# Designing a nanobody against 8-oxo-dGTP diphosphatase

The target is 8-oxo-dGTP diphosphatase from Candidatus Bathyarchaeota archaeon.

Target sequence: MPSTVPIPMITVAGGIIQKDDKILIAQRHRDDTHGLKWEFPGGTLKPDECGEDGVVREIMEELGIVVDVVCYYGSYTEPPLRILYYLLRYVSGEIRLTEHEQANWITKDELLDYDLLSGDLIIAQNLLSHPKNPLSR

Starting nanobody, numbered sequentially along the chain: EVQLVESGGGLVQPGGSLRLSCAASDYNFILLNFGWYRQAPGKGREFVAAILRGRYTDYADSVKGRFTISRDNSKNTVYLQMNSLRAEDTAVYYCAAADVSETEFAYWGQGTQVTVSS

Modelled complex:
Amino acid sequence: MPSTVPIPMITVAGGIIQKDDKILIAQRHRDDTHGLKWEFPGGTLKPDECGEDGVVREIMEELGIVVDVVCYYGSYTEPPLRILYYLLRYVSGEIRLTEHEQANWITKDELLDYDLLSGDLIIAQNLLSHPKNPLSR
Amino acid sequence: EVQLVESGGGLVQPGGSLRLSCAASDYNFILLNFGWYRQAPGKGREFVAAILRGRYTDYADSVKGRFTISRDNSKNTVYLQMNSLRAEDTAVYYCAAADVSETEFAYWGQGTQVTVSS
């Protein structure tokens, strides 16, 4: 038997959910890896599931809300994880937490006040510095 | 370092179910990524399932929809729920672990036998 084997790369889809001028961020459960850090919510894509469908499904499963996909935003890779981020629009529903400690609707300018995971921090910095910001339209 | 002990294997009829357990010790459990691998006689070791950062799961095509990996932090235990078992699932199943900062599984249990036959 080999002494080590590569961990398979897992693709996750994350959602930058917009409601009016606010974005939803969620706090990881205290008992999770990197517990209590904040993230854009999402989850693992199913086989043959495109990122757009997967992120919508995961948001419903984890938060109980309906969202529409606006567009693909970007990706962050830290092996063995690859995260695809999508800009999403809130449609309806009341938040029901199944995976997270809490969730907050915040303004874009508040993003860096939160202790974000590494990939989500990079995405947040890009949202703040990008001249074309979908949230400002 | 990390010690992994598998259990729950056995003999089962086709279509049946088993739940494998992997108890982890001598490490901070929430900082571990886990996987299940299997090896049938005369074959190489095959990926079955992984759970990364306690949330992100992946499965081999041959087991998707039938097997579920999960963990229970209070018991420092990872599970593999195997449903709709088939003869080709017969193998020794190994639990694997790595610190979440690593890209390769380096810690292995001793294995538990699963036999699916009439």

All structures here are computed, so every effect on binding is a prediction, not a measurement.

## CDR3 and the neighboring hydrophobic patch

Q: In the binder's CDR3, V100 touches target T33, while F105 lies against target V5 and I7. Is the V100->L, F105->W variant a weaker or stronger partner?

A: Apparently neither: predicted binding is about the same, so the starting design stays. Both replacements keep those contacts, and a backbone hydrogen bond to target V5 persists, suggesting room for a larger ring.

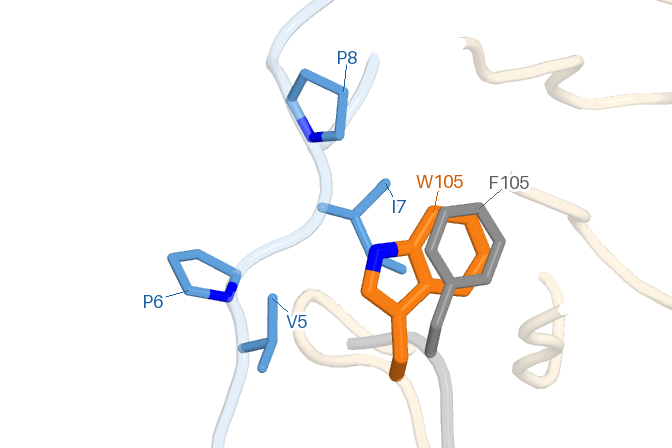
F105->W beside target V5, P6, I7 and P8, with the old side chain gray, the new one orange and the target's residues blue. These views use one predicted model apiece and draw its polar contacts as dashes; some don't hold up in repeat predictions, and the text doesn't count them.

Q: In CDR2, L52 meets a hydrophobic patch of target I7, I10, P80 and L81, and R55 forms salt bridges with target E39 and E62. Does L52->P with R55->K represent an improvement?

A: No, a large predicted regression, and it is discarded. No reliable binding arrangement emerges. Proline may distort the loop, or lysine may not reproduce arginine's reach.

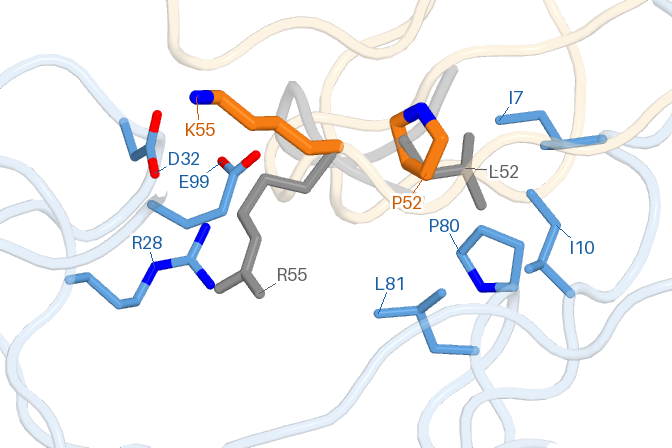
R55->K and L52->P overlaid on the earlier pose, near target I10, R28, D32 and L81.

Q: In CDR3, A98 grazes target I7, T103 touches target P79 and pairs backbones with I7, and F105 covers target V5 and I7. Would you keep or drop A98->W, T103->W and F105->I?

A: Drop them; predicted binding suffers badly. The variant cannot be placed with confidence, possibly because two added tryptophans crowd the loop.

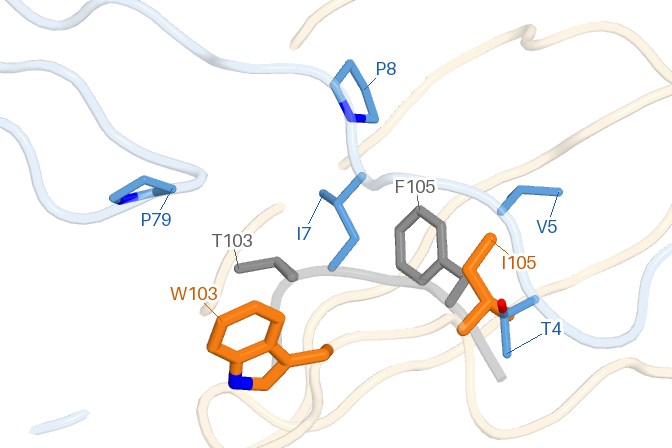
T103->W and F105->I superimposed on the earlier pose, beside target V5, I7 and P79.

Q: Binder L52 sits on the hydrophobic patch, and V100 touches target T33. Suppose L52->Y and V100->G are introduced. What happens to binding?

A: It is predicted to weaken greatly, and neither swap is kept. The binder's placement becomes uncertain. Tyrosine may be too bulky here, and glycine may loosen CDR3.

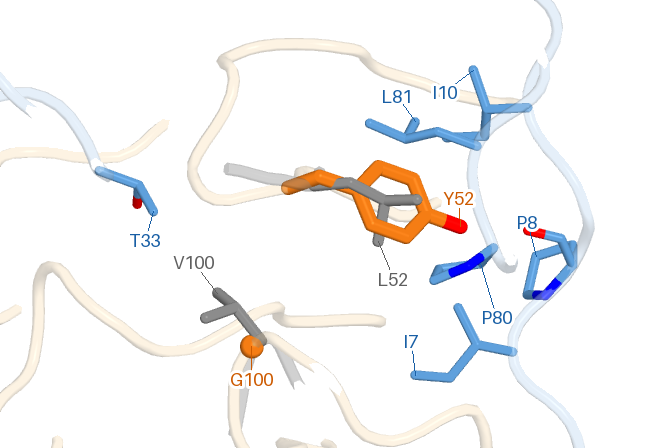
L52->Y and V100->G laid over the earlier pose, near target I10, T33, P80 and L81.

## CDR2 and its flanking contacts

Q: I30 in CDR1 makes a backbone hydrogen bond to target T33, and Y56 in CDR2 rests against target I10, V12 and L81. Should I expect I30->F with Y56->F to boost binding?

A: No, expect a decline; the starting design stays. Binder F30 keeps the bond and reaches target D31, but F56 loses target I10. The missing hydroxyl may shift the ring, though either swap could be responsible.

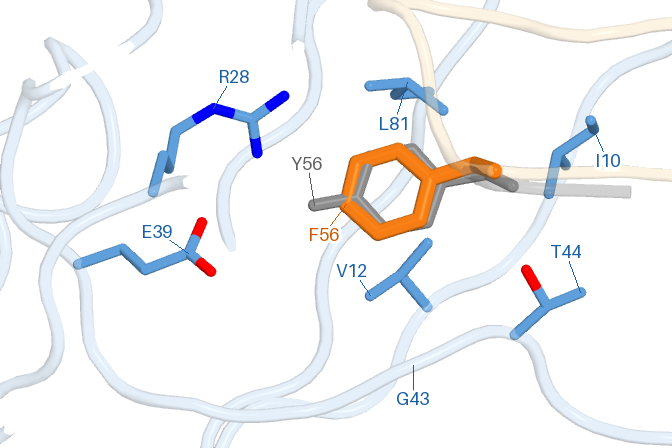
Y56->F among target I10, V12, R28 and L81.

Q: Binder L52 covers the hydrophobic patch, E104 hydrogen-bonds to target T4 and lies along T4 to P6, and F105 contacts target V5 and I7. Do L52->V, E104->Y and F105->W disrupt association?

A: No, predicted association improves, making this the best design so far. Binder V52 retains target I10 and P80, Y104 keeps the packing without the hydrogen bond, and W105 keeps its predecessor's contacts. Binder G54 gains a backbone hydrogen bond to target T33. Valine may let CDR2 settle differently, and tyrosine may suit the largely nonpolar N-terminal segment, but no swap is isolated.

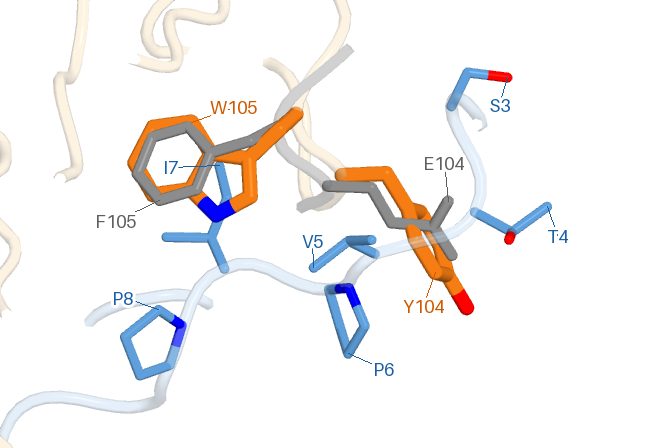
E104->Y and F105->W along target S3 to P8.

Q: Binder G54 bonds through its backbone to target T33, R55 pairs with target E39 and E62, and Y104 lines target T4 to P6. Is the G54->Y, R55->W, Y104->N variant a weaker or stronger partner?

A: Much weaker, the prediction suggests, so it is set aside. No dependable complex emerges. Adjacent bulky rings may crowd CDR2, and tryptophan cannot supply arginine's charge.

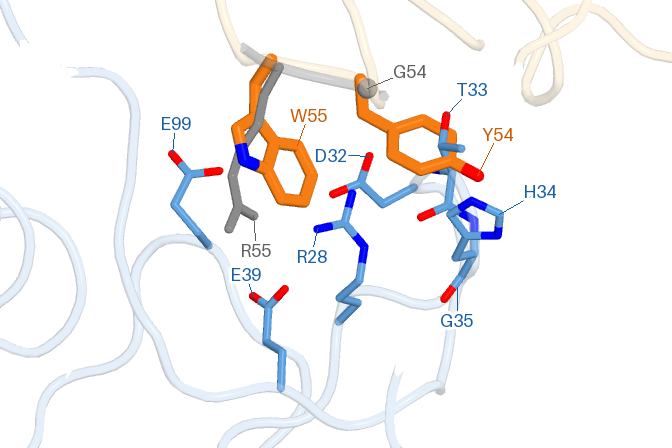
R55->W and G54->Y overlaid on the earlier pose, near target R28, D32, T33 and E39.

Q: In CDR2, R53 makes a backbone hydrogen bond to target R28 and touches target L81, while D58 leans on target I10. Does R53->D with D58->G represent an improvement?

A: Yes, a predicted improvement, and this becomes the best design so far. Binder D53 keeps both contacts and adds a salt bridge to target R28 and a hydrogen bond to target H34. Binder G58 only brushes target I10. Turning a like-charge pairing into an attraction plausibly helps, as might removing an acid from a hydrophobic surface.

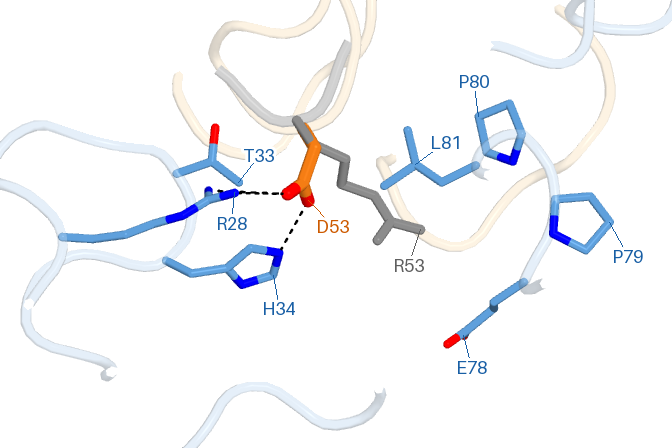
R53->D beside target R28, H34 and L81.

Q: Binder R55 pairs with target E39 but lies near the target's positive R28, and T57 makes a backbone hydrogen bond to target T44. Would you keep or drop R55->Y with T57->L?

A: Drop the pair; modelled binding suffers greatly. Binder Y55 rests against target R28 and hydrogen-bonds to E39, while L57 preserves the backbone bond. Losing the salt bridge probably outweighs any relief from repulsion.

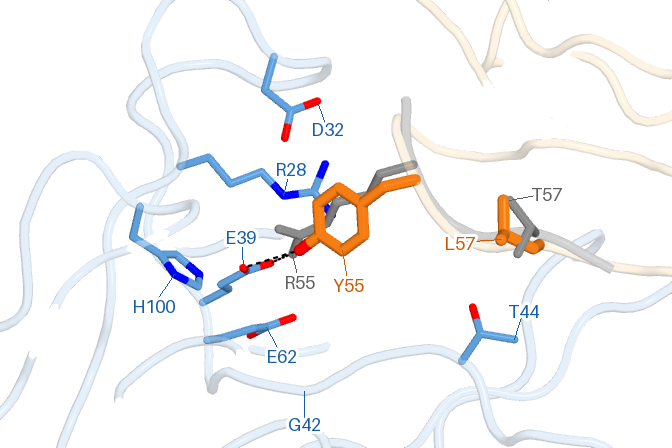
R55->Y and T57->L near target R28, E39, T44 and E62.

Q: Binder V52 contacts target I10, P80 and L81, and T103 contacts target I7 and P79. Suppose V52->M and T103->I are introduced. What happens to binding?

A: It is expected to weaken sharply, so both are discarded. Binder M52 adds target I7, and I103 keeps threonine's contacts. These contacts do not explain the loss.

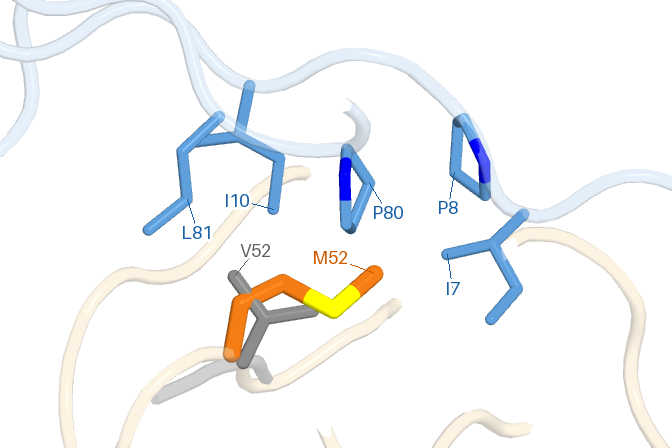
V52->M against target I7, I10, P80 and L81.

Q: Binder R55 forms a salt bridge with target E39, and G58 skims target I10. Should I expect R55->N with G58->W to boost binding?

A: No, expect a steep decline; neither is kept. The bound arrangement is too uncertain to read. Asparagine lacks arginine's length and charge, and tryptophan may not fit at 58.

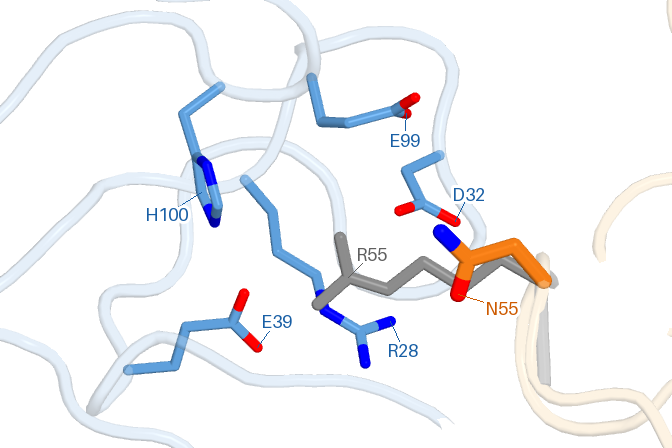
R55->N superimposed on the earlier pose, near target R28, D32 and E39.

## The CDR1 edge and the target's N-terminal segment

Q: L31 in CDR1 has no consistent target contact, while T103 in CDR3 pairs backbones with target I7 and touches target P79. Do L31->F and T103->G disrupt association?

A: Yes, predicted association is severely disrupted, and the variant is dropped. Binder F31 only grazes target T33; G103 keeps the backbone bond but loses target P79. Lost packing and a floppier loop may contribute.

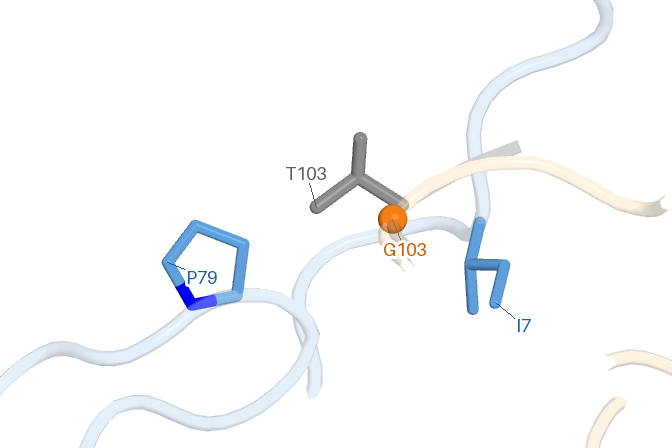
T103->G beside target I7 and P79.

Q: Neither L31 in CDR1 nor A106 in CDR3 touches the target consistently. Is the L31->S, A106->E variant a weaker or stronger partner?

A: Stronger, it appears from the prediction, and it becomes the best design so far. Neither polar replacement makes a lasting contact, so the interface offers no direct explanation.

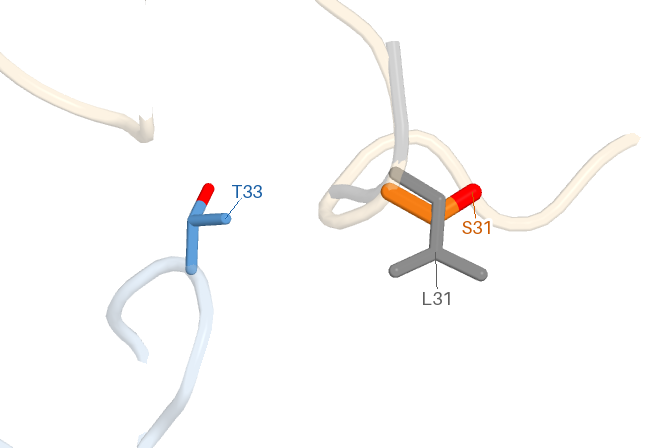
L31->S shown with target T33.

Q: Binder T103 meets target I7 and P79, and Y104 runs along target T4 to P6. Does T103->S with Y104->I represent an improvement?

A: No; computed binding is about level, so the best design so far stands. Both replacements keep the same contacts, suggesting that serine can stand in for threonine and that position 104 need not be aromatic.

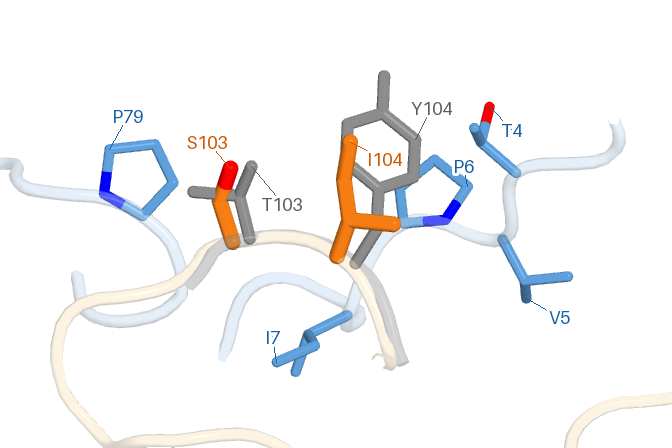
Y104->I and T103->S beside target T4 to I7 and P79.

Q: In CDR2, A50 brushes target P8 and I10, while Y56 touches target V12, G43 and L81 and hydrogen-bonds to R28. Binder T103 meets target I7 and P79. Would you keep or drop A50->T, Y56->H and T103->G?

A: Drop them; predicted binding suffers. Binder T50 settles against target I10, but H56 loses target L81 and bonds to T44 instead of R28. Binder G103 loses target P79, and V52 also loses target L81. Thinner coverage of this nonpolar surface is a plausible cause.

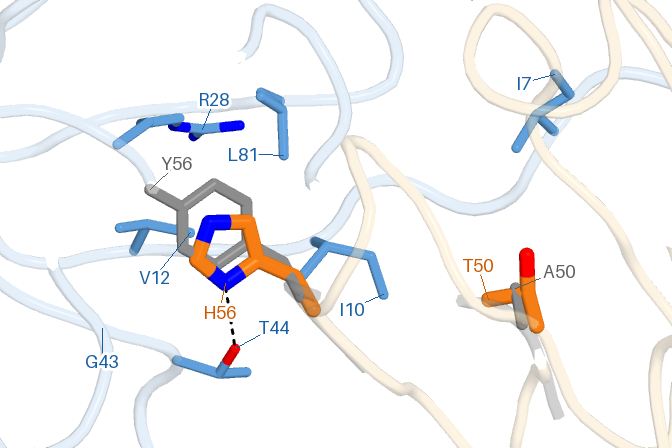
Y56->H and A50->T among target I10, V12, R28, T44 and L81.

Q: Binder T103 contacts target I7 and P79, and W105 lies across target V5 and I7. Suppose T103->W and W105->L are introduced. What happens to binding?

A: It is predicted to weaken greatly, and neither is kept. Binder W103 adds target P6 and P80, but L105 and Y104 stop packing against target V5. Bulk at 103 may displace the loop, or leucine may cover too little surface.

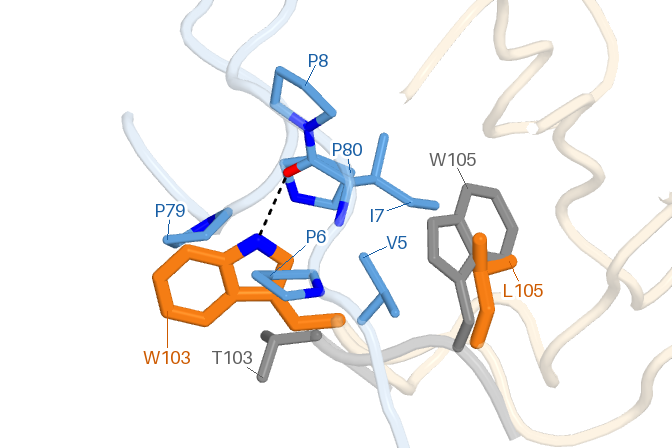
T103->W and W105->L beside target V5 to P8, P79 and P80.

## The whole interface

The best design overall carries L31->S, L52->V, R53->D, D58->G, E104->Y, F105->W and A106->E. It is predicted to bind far better than the start, with a confidently modelled interface.

Final sequence: EVQLVESGGGLVQPGGSLRLSCAASDYNFISLNFGWYRQAPGKGREFVAAIVDGRYTGYADSVKGRFTISRDNSKNTVYLQMNSLRAEDTAVYYCAAADVSETYWEYWGQGTQVTVSS

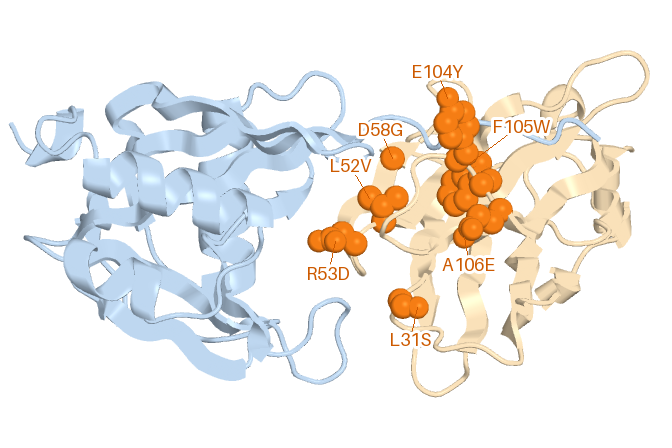
The final complex, with the target pale blue, the binder pale orange and side chains that differ from the start as orange spheres.

In CDR2, the predictions favor matched charges: aspartate at 53 facing target R28 and H34, and arginine at 55 facing target D32, E39 and E62. They also favor compact valine at 52 against target I10, P80 and L81, tyrosine at 56 beside target V12 and R28, and glycine at 54 and 58.

In CDR3, they favor backbone pairing with target V5 and I7, supported by threonine or serine at 103, tyrosine or isoleucine at 104, and an aromatic ring at 105. Polar residues are accommodated away from the contacts, at binder positions 31 and 106.

The predictions argue against replacing binder R55, putting proline, tyrosine or methionine at 52, or using glycine or a bulky hydrophobic residue at 103. Because the swaps come in groups, each preference for a single position remains an inference.